Mutating a minibinder against a NIPSNAP protein

The binder covered a patch of a NIPSNAP protein from Pseudomonadota where a helix lay beside a stretch of strand, with loops at the edges. All structures and effects on binding described here came from computer prediction, not from experiment.

Target sequence: MSNSLWIHYARPRPHWYRLSETERREKQARWDQLAKQAIQAGAARIGVYHIRGQHDFQTVELWHFPDAEAAFAHWANLTAAAYNEWFAFSNNIGLPLENSAYEHAGS

Starting binder, 78 residues: SADPAAVRDAREAARLFDEFIASPSFRRYSPGLQEDYRKYRAGARRFARTGRPADPYEPDAPKQQVGMLRIVLEEQAQ

Modelled complex:
């Protein structure tokens, strides 16, 4: 099994800004609990960043998951907790390139 | 109103969900997670059939689902 890179881009939807700070904090606490659960199950959150150089998203999270299946479950759990109602997002999955046959077979 | 590429992605996602849900690994998920994945398959099928996103908050979900499902299924085959 390879250690999978999960890249989670996000931007709040316009109606997110209509919530009170208390309401936003409460919703964020639920998703933070899901992140904690994923970490306790073996994921590692490398970091959370503001991004520039494109205009579709404001933030990116970089994670390692034990495998893509674990990352997919985390995505499903976020959606079940209504994350997609408040945030536009895009998820990418990366696999280690160094396991390529020609990179390791004879160089 | 339907984007032909998005409809093609939804059709492919539905096909890949069929394989994923039929896999031996799927039976080991919690009942809640199993239900969530079945709902996503139903959404992809509906999008493929109607040309309209099943979830108005995730209109681009099929493209991402195809990418993710291909990798997950490849992992399970190893």
């Amino acid at each position: 099994m390879s250690n999978s890179l999960w890249i989670h881009y996000a931007r709040p939807r316009p109606h997110w800004y209509r919530l009170s700070e208390t309401e936003r904090r409460e919703k964020q606490a639920r998703w933070d609990q899901l992140a904690k659960q994923a970490i306790q199950a073996g994921a590692a959150r490398i970091g959370v960043y503001h991004i520039r150089g494109q205009h579709d998203f404001q933030t990116v999270e970089l994670w390692h998951f034990p495998d893509a299946e674990a990352a997919f479950a985390h995505w499903a759990n976020l959606t079940a907790a209504a994350y997609n109602e408040w945030f536009a997002f895009s998820n990418n999955i990366g696999l280690p390139l160094e396991n390529s046959a020609y990179e390791h077979a004879g160089s | 109103s339907a984007d032909p590429a998005a409809v093609r992605d939804a059709r492919e996602a539905a096909r890949l969900f069929d394989e994923f849900i039929a896999s031996p690994s799927f039976r080991r998920y919690s009942p809640g997670l199993q239900e969530d994945y079945r709902k996503y398959r139903a959404g992809a099928r509906r999008f493929a059939r109607t040309g309209r996103p099943a979830d108005p908050y995730e209109p681009d979900a099929p493209k991402q689902q195809v990418g993710m499902l291909r990798i997950v299924l490849e992992e399970q085959a190893q």

At the start, the binder's Phe17, Phe20, Tyr37, Met68, Leu69 and Val72 gathered around Phe72 on the target helix, while its Glu58, Gln64 and Ile71 reached the target strand. Each step made two mutations in the binder and was compared with the reference, the best design up to then.

Step 1 put phenylalanine in place of Met68 and isoleucine in place of Val72, and predicted binding was stronger. Met68 had touched the target's Phe72, Trp75 and Ile93. The ring kept these and added Trp6, Ala71, Asn91 and Asn92, apparently filling the space between helix and strand more fully. Ile72 kept valine's partners. Credit could not be divided, and both mutations entered the reference.

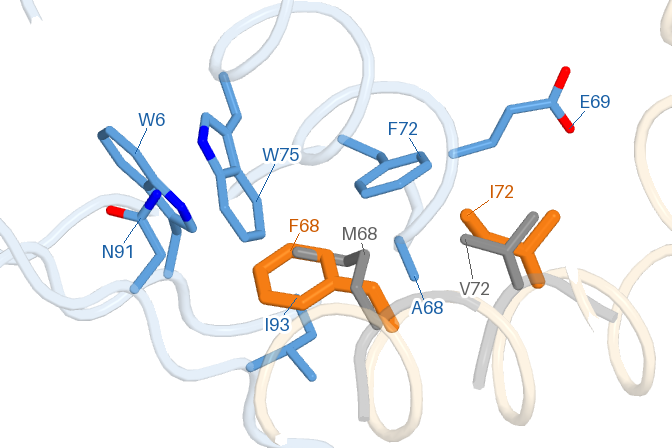
Phenylalanine in place of Met68 and isoleucine in place of Val72 near the target's Phe72, Trp75 and Ile93, with old side chains gray, new ones orange and target residues blue. Throughout, dashed lines are the polar contacts of just the one model drawn; some don't hold up in repeat predictions, and the text doesn't count them.

With leucine in place of Phe20 and arginine in place of Glu75, step 2 gave much weaker predicted binding. Glu75 had hydrogen-bonded to the backbone of the target's Ala68, despite the like charge of nearby Asp67. Arginine could not accept that bond, but the binder could no longer be placed reliably, so the cause stayed uncertain.

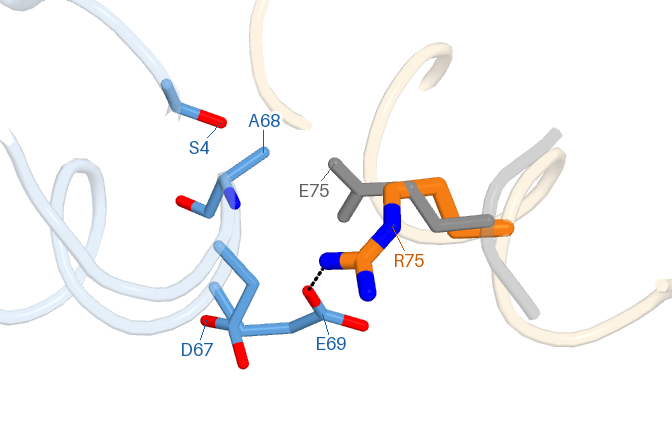
Arginine in place of Glu75, with the target's Asp67, Ala68 and Glu69.

Step 3 brought alanine in place of Asp36 and valine in place of Glu58, and predicted binding strengthened. Position 36 only grazed the target before and after. Valine stayed against the target's Phe89 but gave up glutamate's backbone hydrogen bond there and its contact with Ala88. Shedding two carboxylates beside nonpolar surface may have made burial easier. Both mutations were carried forward.

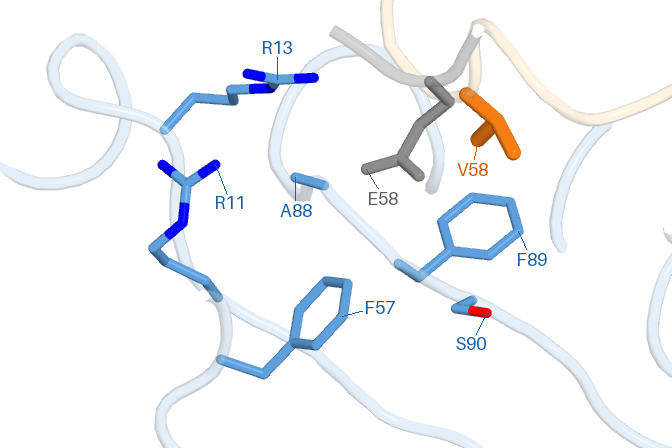
Valine in place of Glu58, with the target's Ala88, Phe89 and Ser90.

Predicted binding was far weaker in step 4, with methionine in place of Phe20 and alanine in place of Leu69. Leu69 had rested against the target's Phe72 and Phe20 had brushed it, whereas neither replacement kept a lasting contact. The binder's Tyr37 and Tyr40 also left the target's Ala76, suggesting that the whole cluster had loosened.

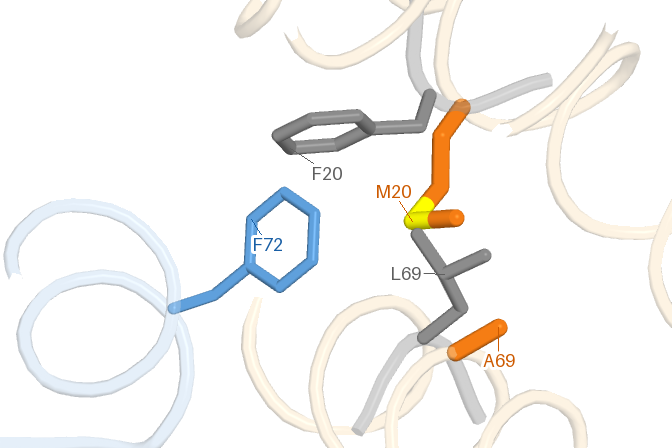
Alanine in place of Leu69 and methionine in place of Phe20, with the target's Phe72.

Step 5 tried leucine in place of both Phe17 and Tyr37, which weakened predicted binding greatly. Leu17 scarcely reached the target's Phe72. Leu37 still met Phe72 and Ala76 but lacked the hydroxyl that had bonded to the target's Ala73 backbone. Removing two rings at once may have left Phe72 poorly enclosed.

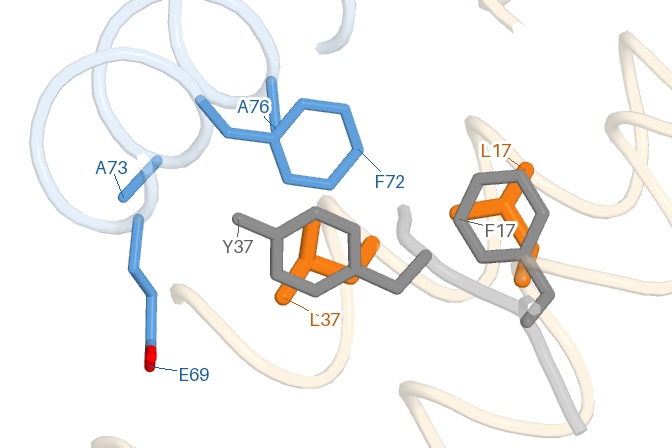
Leucine in place of Tyr37 and Phe17, with the target's Phe72, Ala73 and Ala76.

Isoleucine in place of Phe68 and phenylalanine in place of Leu69 made predicted binding much weaker in step 6. Ile68 reached only the target's Phe72, Trp75 and Ile93, while Phe69 gained no partner beyond Phe72. The binder's Leu33, Tyr37 and Tyr40 lost contacts along the target helix, perhaps because the bulkier residue at 69 disturbed the fit.

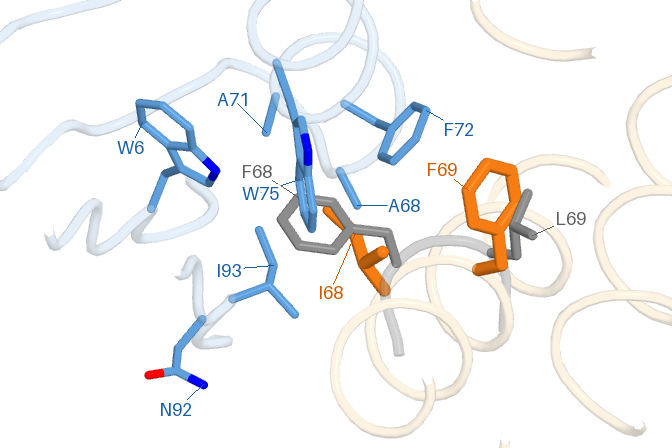
Isoleucine in place of Phe68 and phenylalanine in place of Leu69, with the target's Trp6, Phe72, Trp75 and Ile93.

Step 7 introduced lysine in place of Tyr29 and phenylalanine in place of Tyr40, and the result was stronger predicted binding. Lysine turned a hydrogen bond with the target's Glu69 into a salt bridge. Phe40 lost the hydroxyl's bond to the target's Thr79 but added Phe72 and Trp75 to its contacts with Ala76 and Thr79. Charge pairing and fuller ring burial were both plausible contributors, and the pair joined the reference.

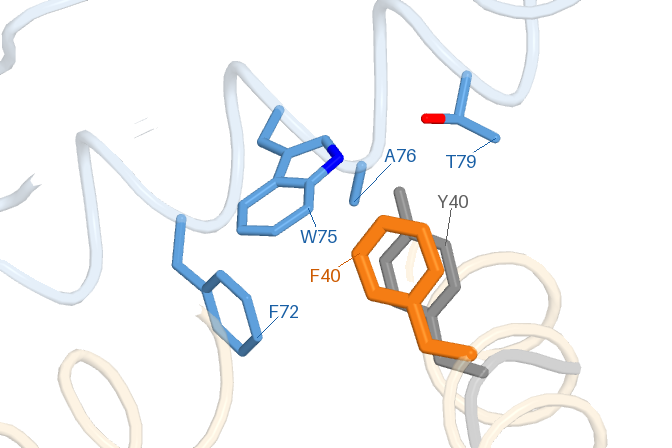
Phenylalanine in place of Tyr40, with the target's Phe72, Trp75, Ala76 and Thr79.

In step 8, leucine in place of Tyr37 and phenylalanine in place of Ile71 left predicted binding about the same. Leu37 again lost the bond to the target's Ala73, so that bond appeared dispensable here. Phe71 traded the target's Ala68 for Gly94 while staying on Ile93 and Leu95. The reference was kept.

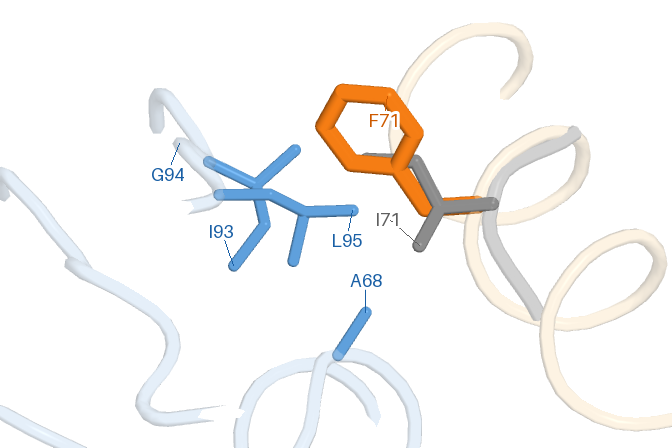
Phenylalanine in place of Ile71, with the target's Ala68, Ile93, Gly94 and Leu95.

Step 9, with leucine in place of Phe20 and tyrosine in place of Phe40, weakened predicted binding. Tyr40 regained its bond to the target's Thr79 but lost contact with Trp75 and Ala76, and the binder settled in a different position. Leu20 made no lasting contact. This fitted a preference for a nonpolar side chain at 40, although position 20 could have shared the blame.

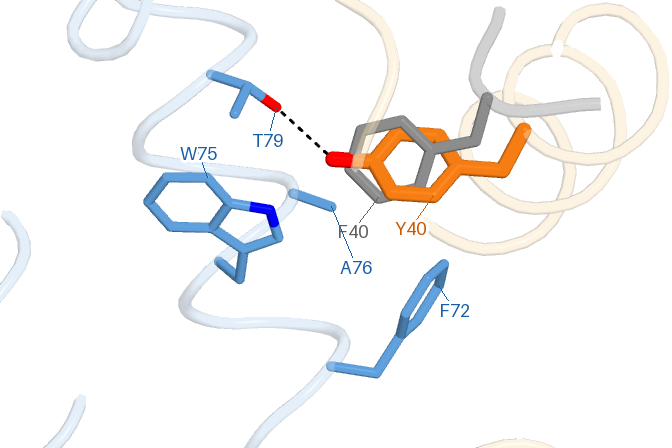
Tyrosine in place of Phe40, with the target's Phe72, Trp75, Ala76 and Thr79.

Predicted binding hardly moved in step 10, with leucine in place of Tyr57 and phenylalanine in place of Ala61. Leu57 kept the target's Ala88 but let go of Arg13, and position 61 exchanged the target's Trp75 for Phe89. The added ring seemed merely to relocate a contact, and neither mutation was retained.

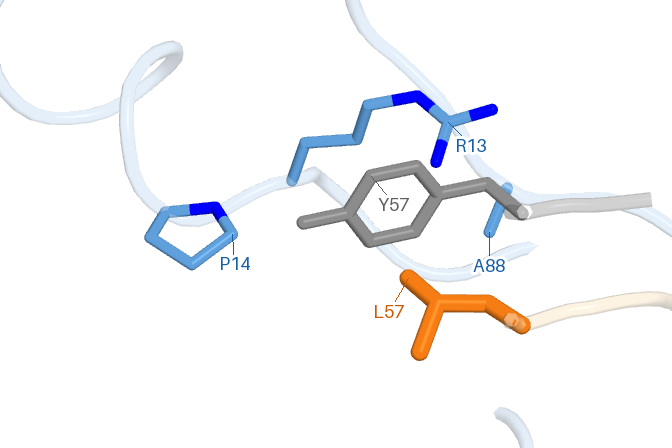
Leucine in place of Tyr57, with the target's Arg13, Pro14 and Ala88.

Step 11 used methionine in place of Phe17 and phenylalanine in place of Tyr57, with little change in predicted binding. Methionine, flexible and nonpolar, maintained the contact with the target's Phe72. The new ring left the target's Arg13 for its Arg11, Asp56 and Phe57, keeping Ala88. These new neighbours brought no evident benefit, and the reference stood.

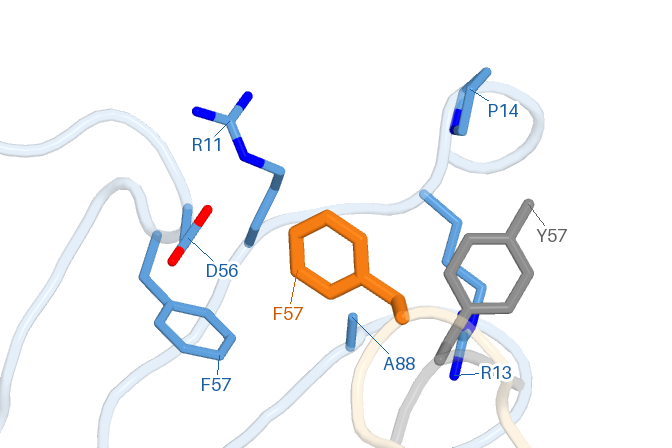
Phenylalanine in place of Tyr57, with the target's Arg11, Arg13, Asp56, Phe57 and Ala88.

Lysine in place of Ile71 and tyrosine in place of Ile72 gave far weaker predicted binding in step 12. Ile71 had lain against the target's Ala68, Ile93 and Leu95, and Ile72 against its Ala68, Glu69 and Phe72. No trustworthy complex emerged, so a charge on nonpolar surface and an oversized ring were only possible explanations.

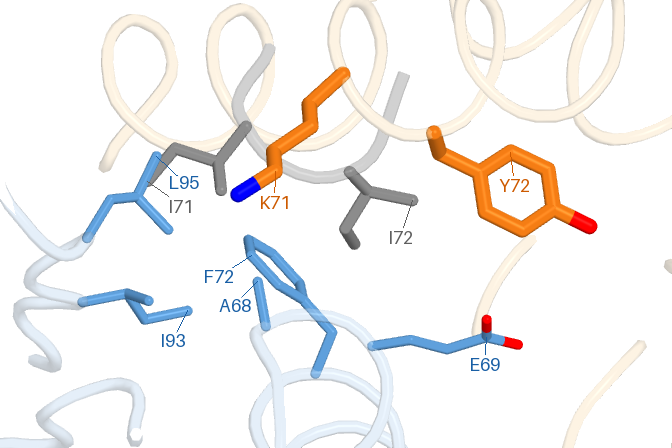
Tyrosine in place of Ile72 and lysine in place of Ile71, with the target's Ala68, Phe72, Ile93 and Leu95.

Step 13 placed arginine in place of Lys29 and phenylalanine in place of Val58, and predicted binding was weaker. Arginine preserved the salt bridge to the target's Glu69, and Phe58 extended from the target's Phe89 to Trp75 and Ser90. The contacts did not account for the loss.

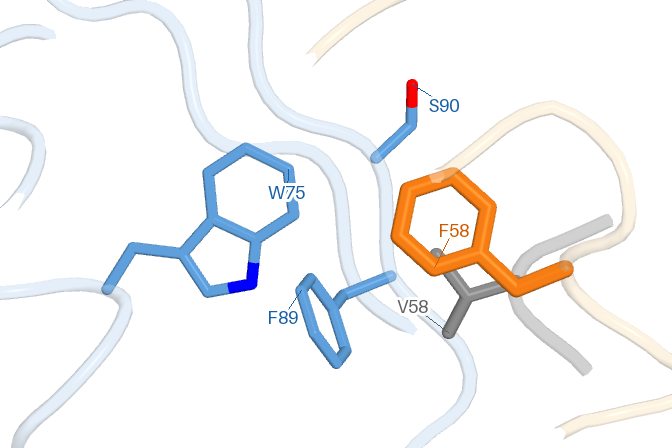
Phenylalanine in place of Val58, with the target's Trp75, Phe89 and Ser90.

With tryptophan in place of Phe20 and threonine in place of Ile71, step 14 left predicted binding essentially level. Phe20 had only skimmed the target's Glu69, whereas the larger ring lay against Glu69 and Phe72. Thr71 kept the target's Ala68 and Leu95 but lost Ile93. A gain and a loss may have cancelled, and neither mutation went forward.

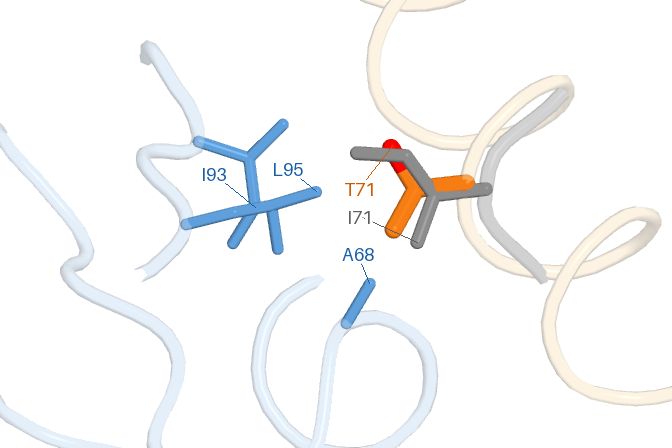
Threonine in place of Ile71, with the target's Ala68, Ile93 and Leu95.

Step 15 tested histidine in place of Tyr37 and valine in place of Phe68, and predicted binding was about unchanged. His37 held only the target's Phe72. Val68 touched the target's Ala68, Phe72 and Ile93, losing much of the ring's reach. The contacts did not explain this tolerance, which cast suspicion on the binder's Phe69 in step 6. The reference remained.

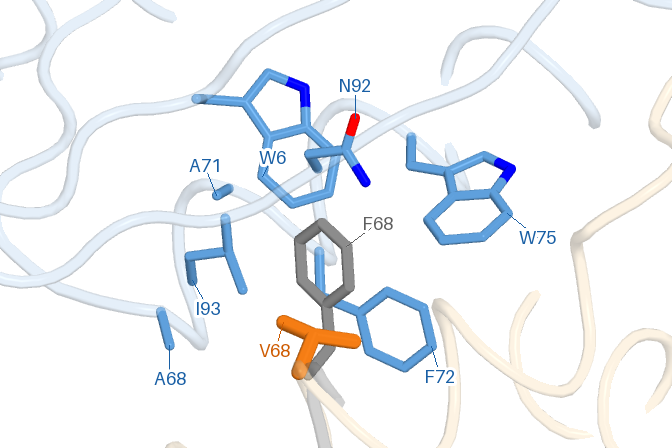
Valine in place of Phe68, with the target's Trp6, Ala68, Phe72, Trp75 and Ile93.

Predicted binding weakened sharply in step 16, with alanine in place of Phe68 and phenylalanine in place of Leu69. The alanine made only faint contact, Phe69 still met just the target's Phe72, and the binder's Tyr37 lost its hydrogen bond. Phenylalanine at 69 had now twice accompanied a large loss, though both times with a smaller residue at 68.

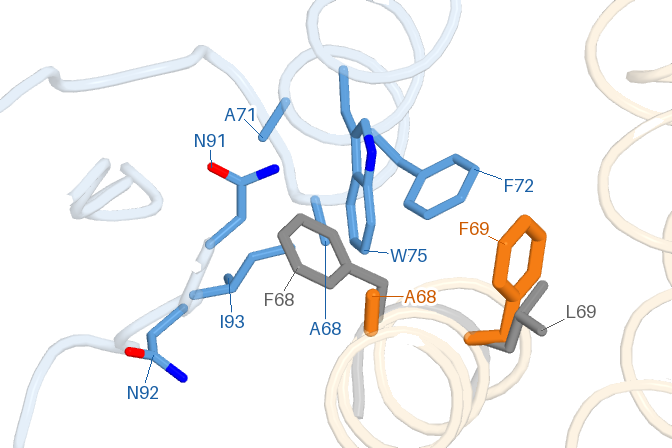
Alanine in place of Phe68 and phenylalanine in place of Leu69, with the target's Phe72, Trp75 and Ile93.

In step 17, isoleucine in place of Leu33 and glutamine in place of Tyr57 produced weaker predicted binding. Ile33 added the target's Ala76 to its contact with Ala73. Gln57 hydrogen-bonded to the target's Arg13, where the ring had leaned, and kept Ala88. Lost nonpolar surface at 57, or isoleucine's poorer fit in a helix, might have been responsible.

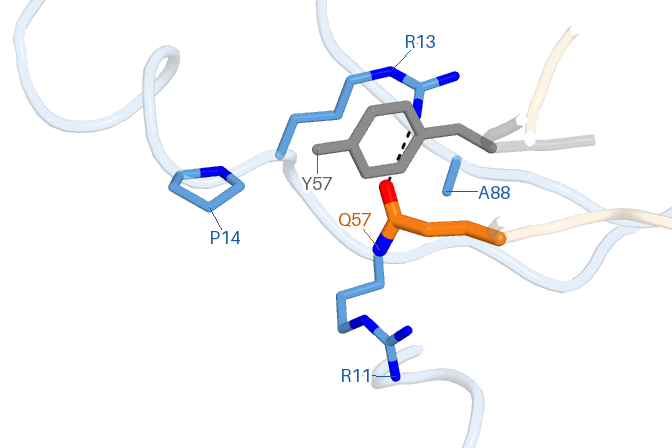
Glutamine in place of Tyr57, with the target's Arg11, Arg13 and Ala88.

Step 18 combined leucine in place of Phe17 with tyrosine in place of Val58, and predicted binding held steady. This time Leu17 stayed against the target's Phe72. Tyr58 spread from the target's Phe89 to Trp75 and Ser90 and bonded to the Asn91 backbone, yet the pair was not adopted. Both leucines of step 5 had now been tolerated apart, so that loss probably reflected their combination or the earlier reference.

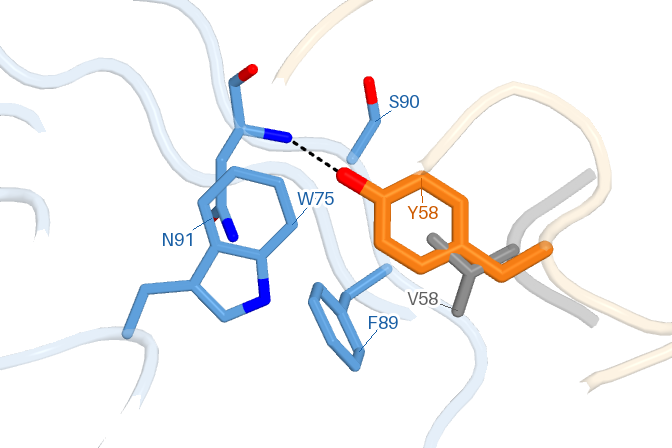
Tyrosine in place of Val58, with the target's Trp75, Phe89, Ser90 and Asn91.

Glutamate in place of Pro24 and methionine in place of Phe40 made little difference to predicted binding in step 19. Position 24 had no lasting target contact either way. Met40 kept the target's Phe72, Trp75 and Ala76, losing only Thr79, which suggested that nonpolar bulk mattered more than a ring. The reference stayed.

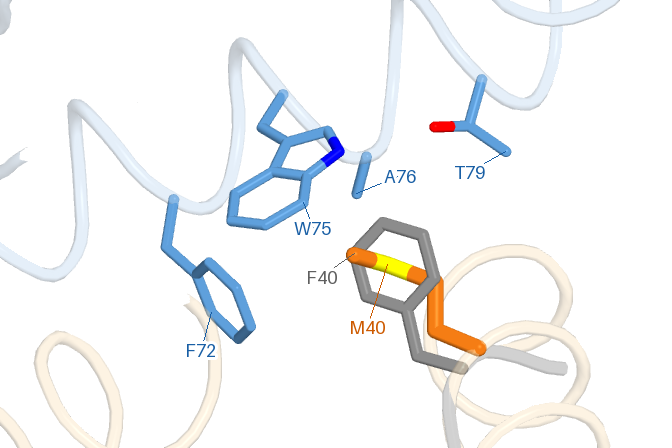
Methionine in place of Phe40, with the target's Phe72, Trp75, Ala76 and Thr79.

The best design was therefore the one from step 7, carrying Lys29, Ala36, Phe40, Val58, Phe68 and Ile72. Its interface was modelled with confidence, and its predicted binding was far stronger than at the start.

Final binder: SADPAAVRDAREAARLFDEFIASPSFRRKSPGLQEAYRKFRAGARRFARTGRPADPYVPDAPKQQVGFLRIILEEQAQ

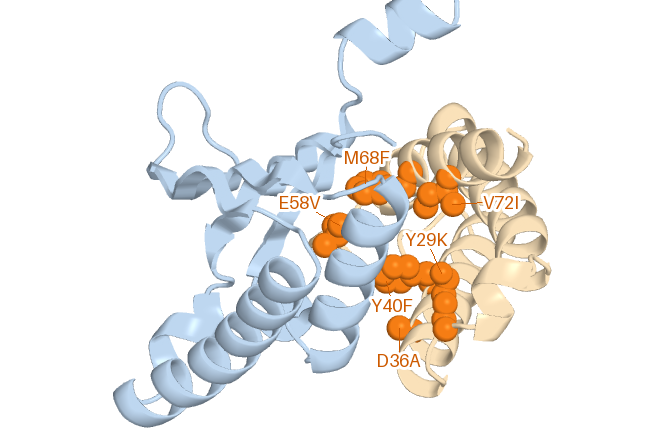
The whole final complex, with the target pale blue, the binder pale orange and side chains that differ from the start as orange spheres.

The predictions favored a nonpolar enclosure around the target's Phe72 and Trp75, built from binder positions 17, 37, 40, 68, 69 and 72. Phenylalanine suited 40 and 68, although methionine and valine, respectively, were tolerated. Leucine at 69 and isoleucine at 72 were the safest choices. Around this core, the best design paired Lys29 with the target's Glu69, set small nonpolar residues at 36 and 58, and held the target strand with Gln64 and Ile71. Position 57 accepted leucine or an aromatic ring.

The predictions disfavored alanine or phenylalanine at 69, leucine or methionine at 20, leucine at 17 and 37 together, lysine at 71 with tyrosine at 72, and arginine at 75. Milder losses accompanied a return to tyrosine at 40, arginine at 29 with phenylalanine at 58, and isoleucine at 33 with glutamine at 57. Because every mutation came with a partner, these preferences were inferences, and extra contacts alone did not ensure stronger predicted binding.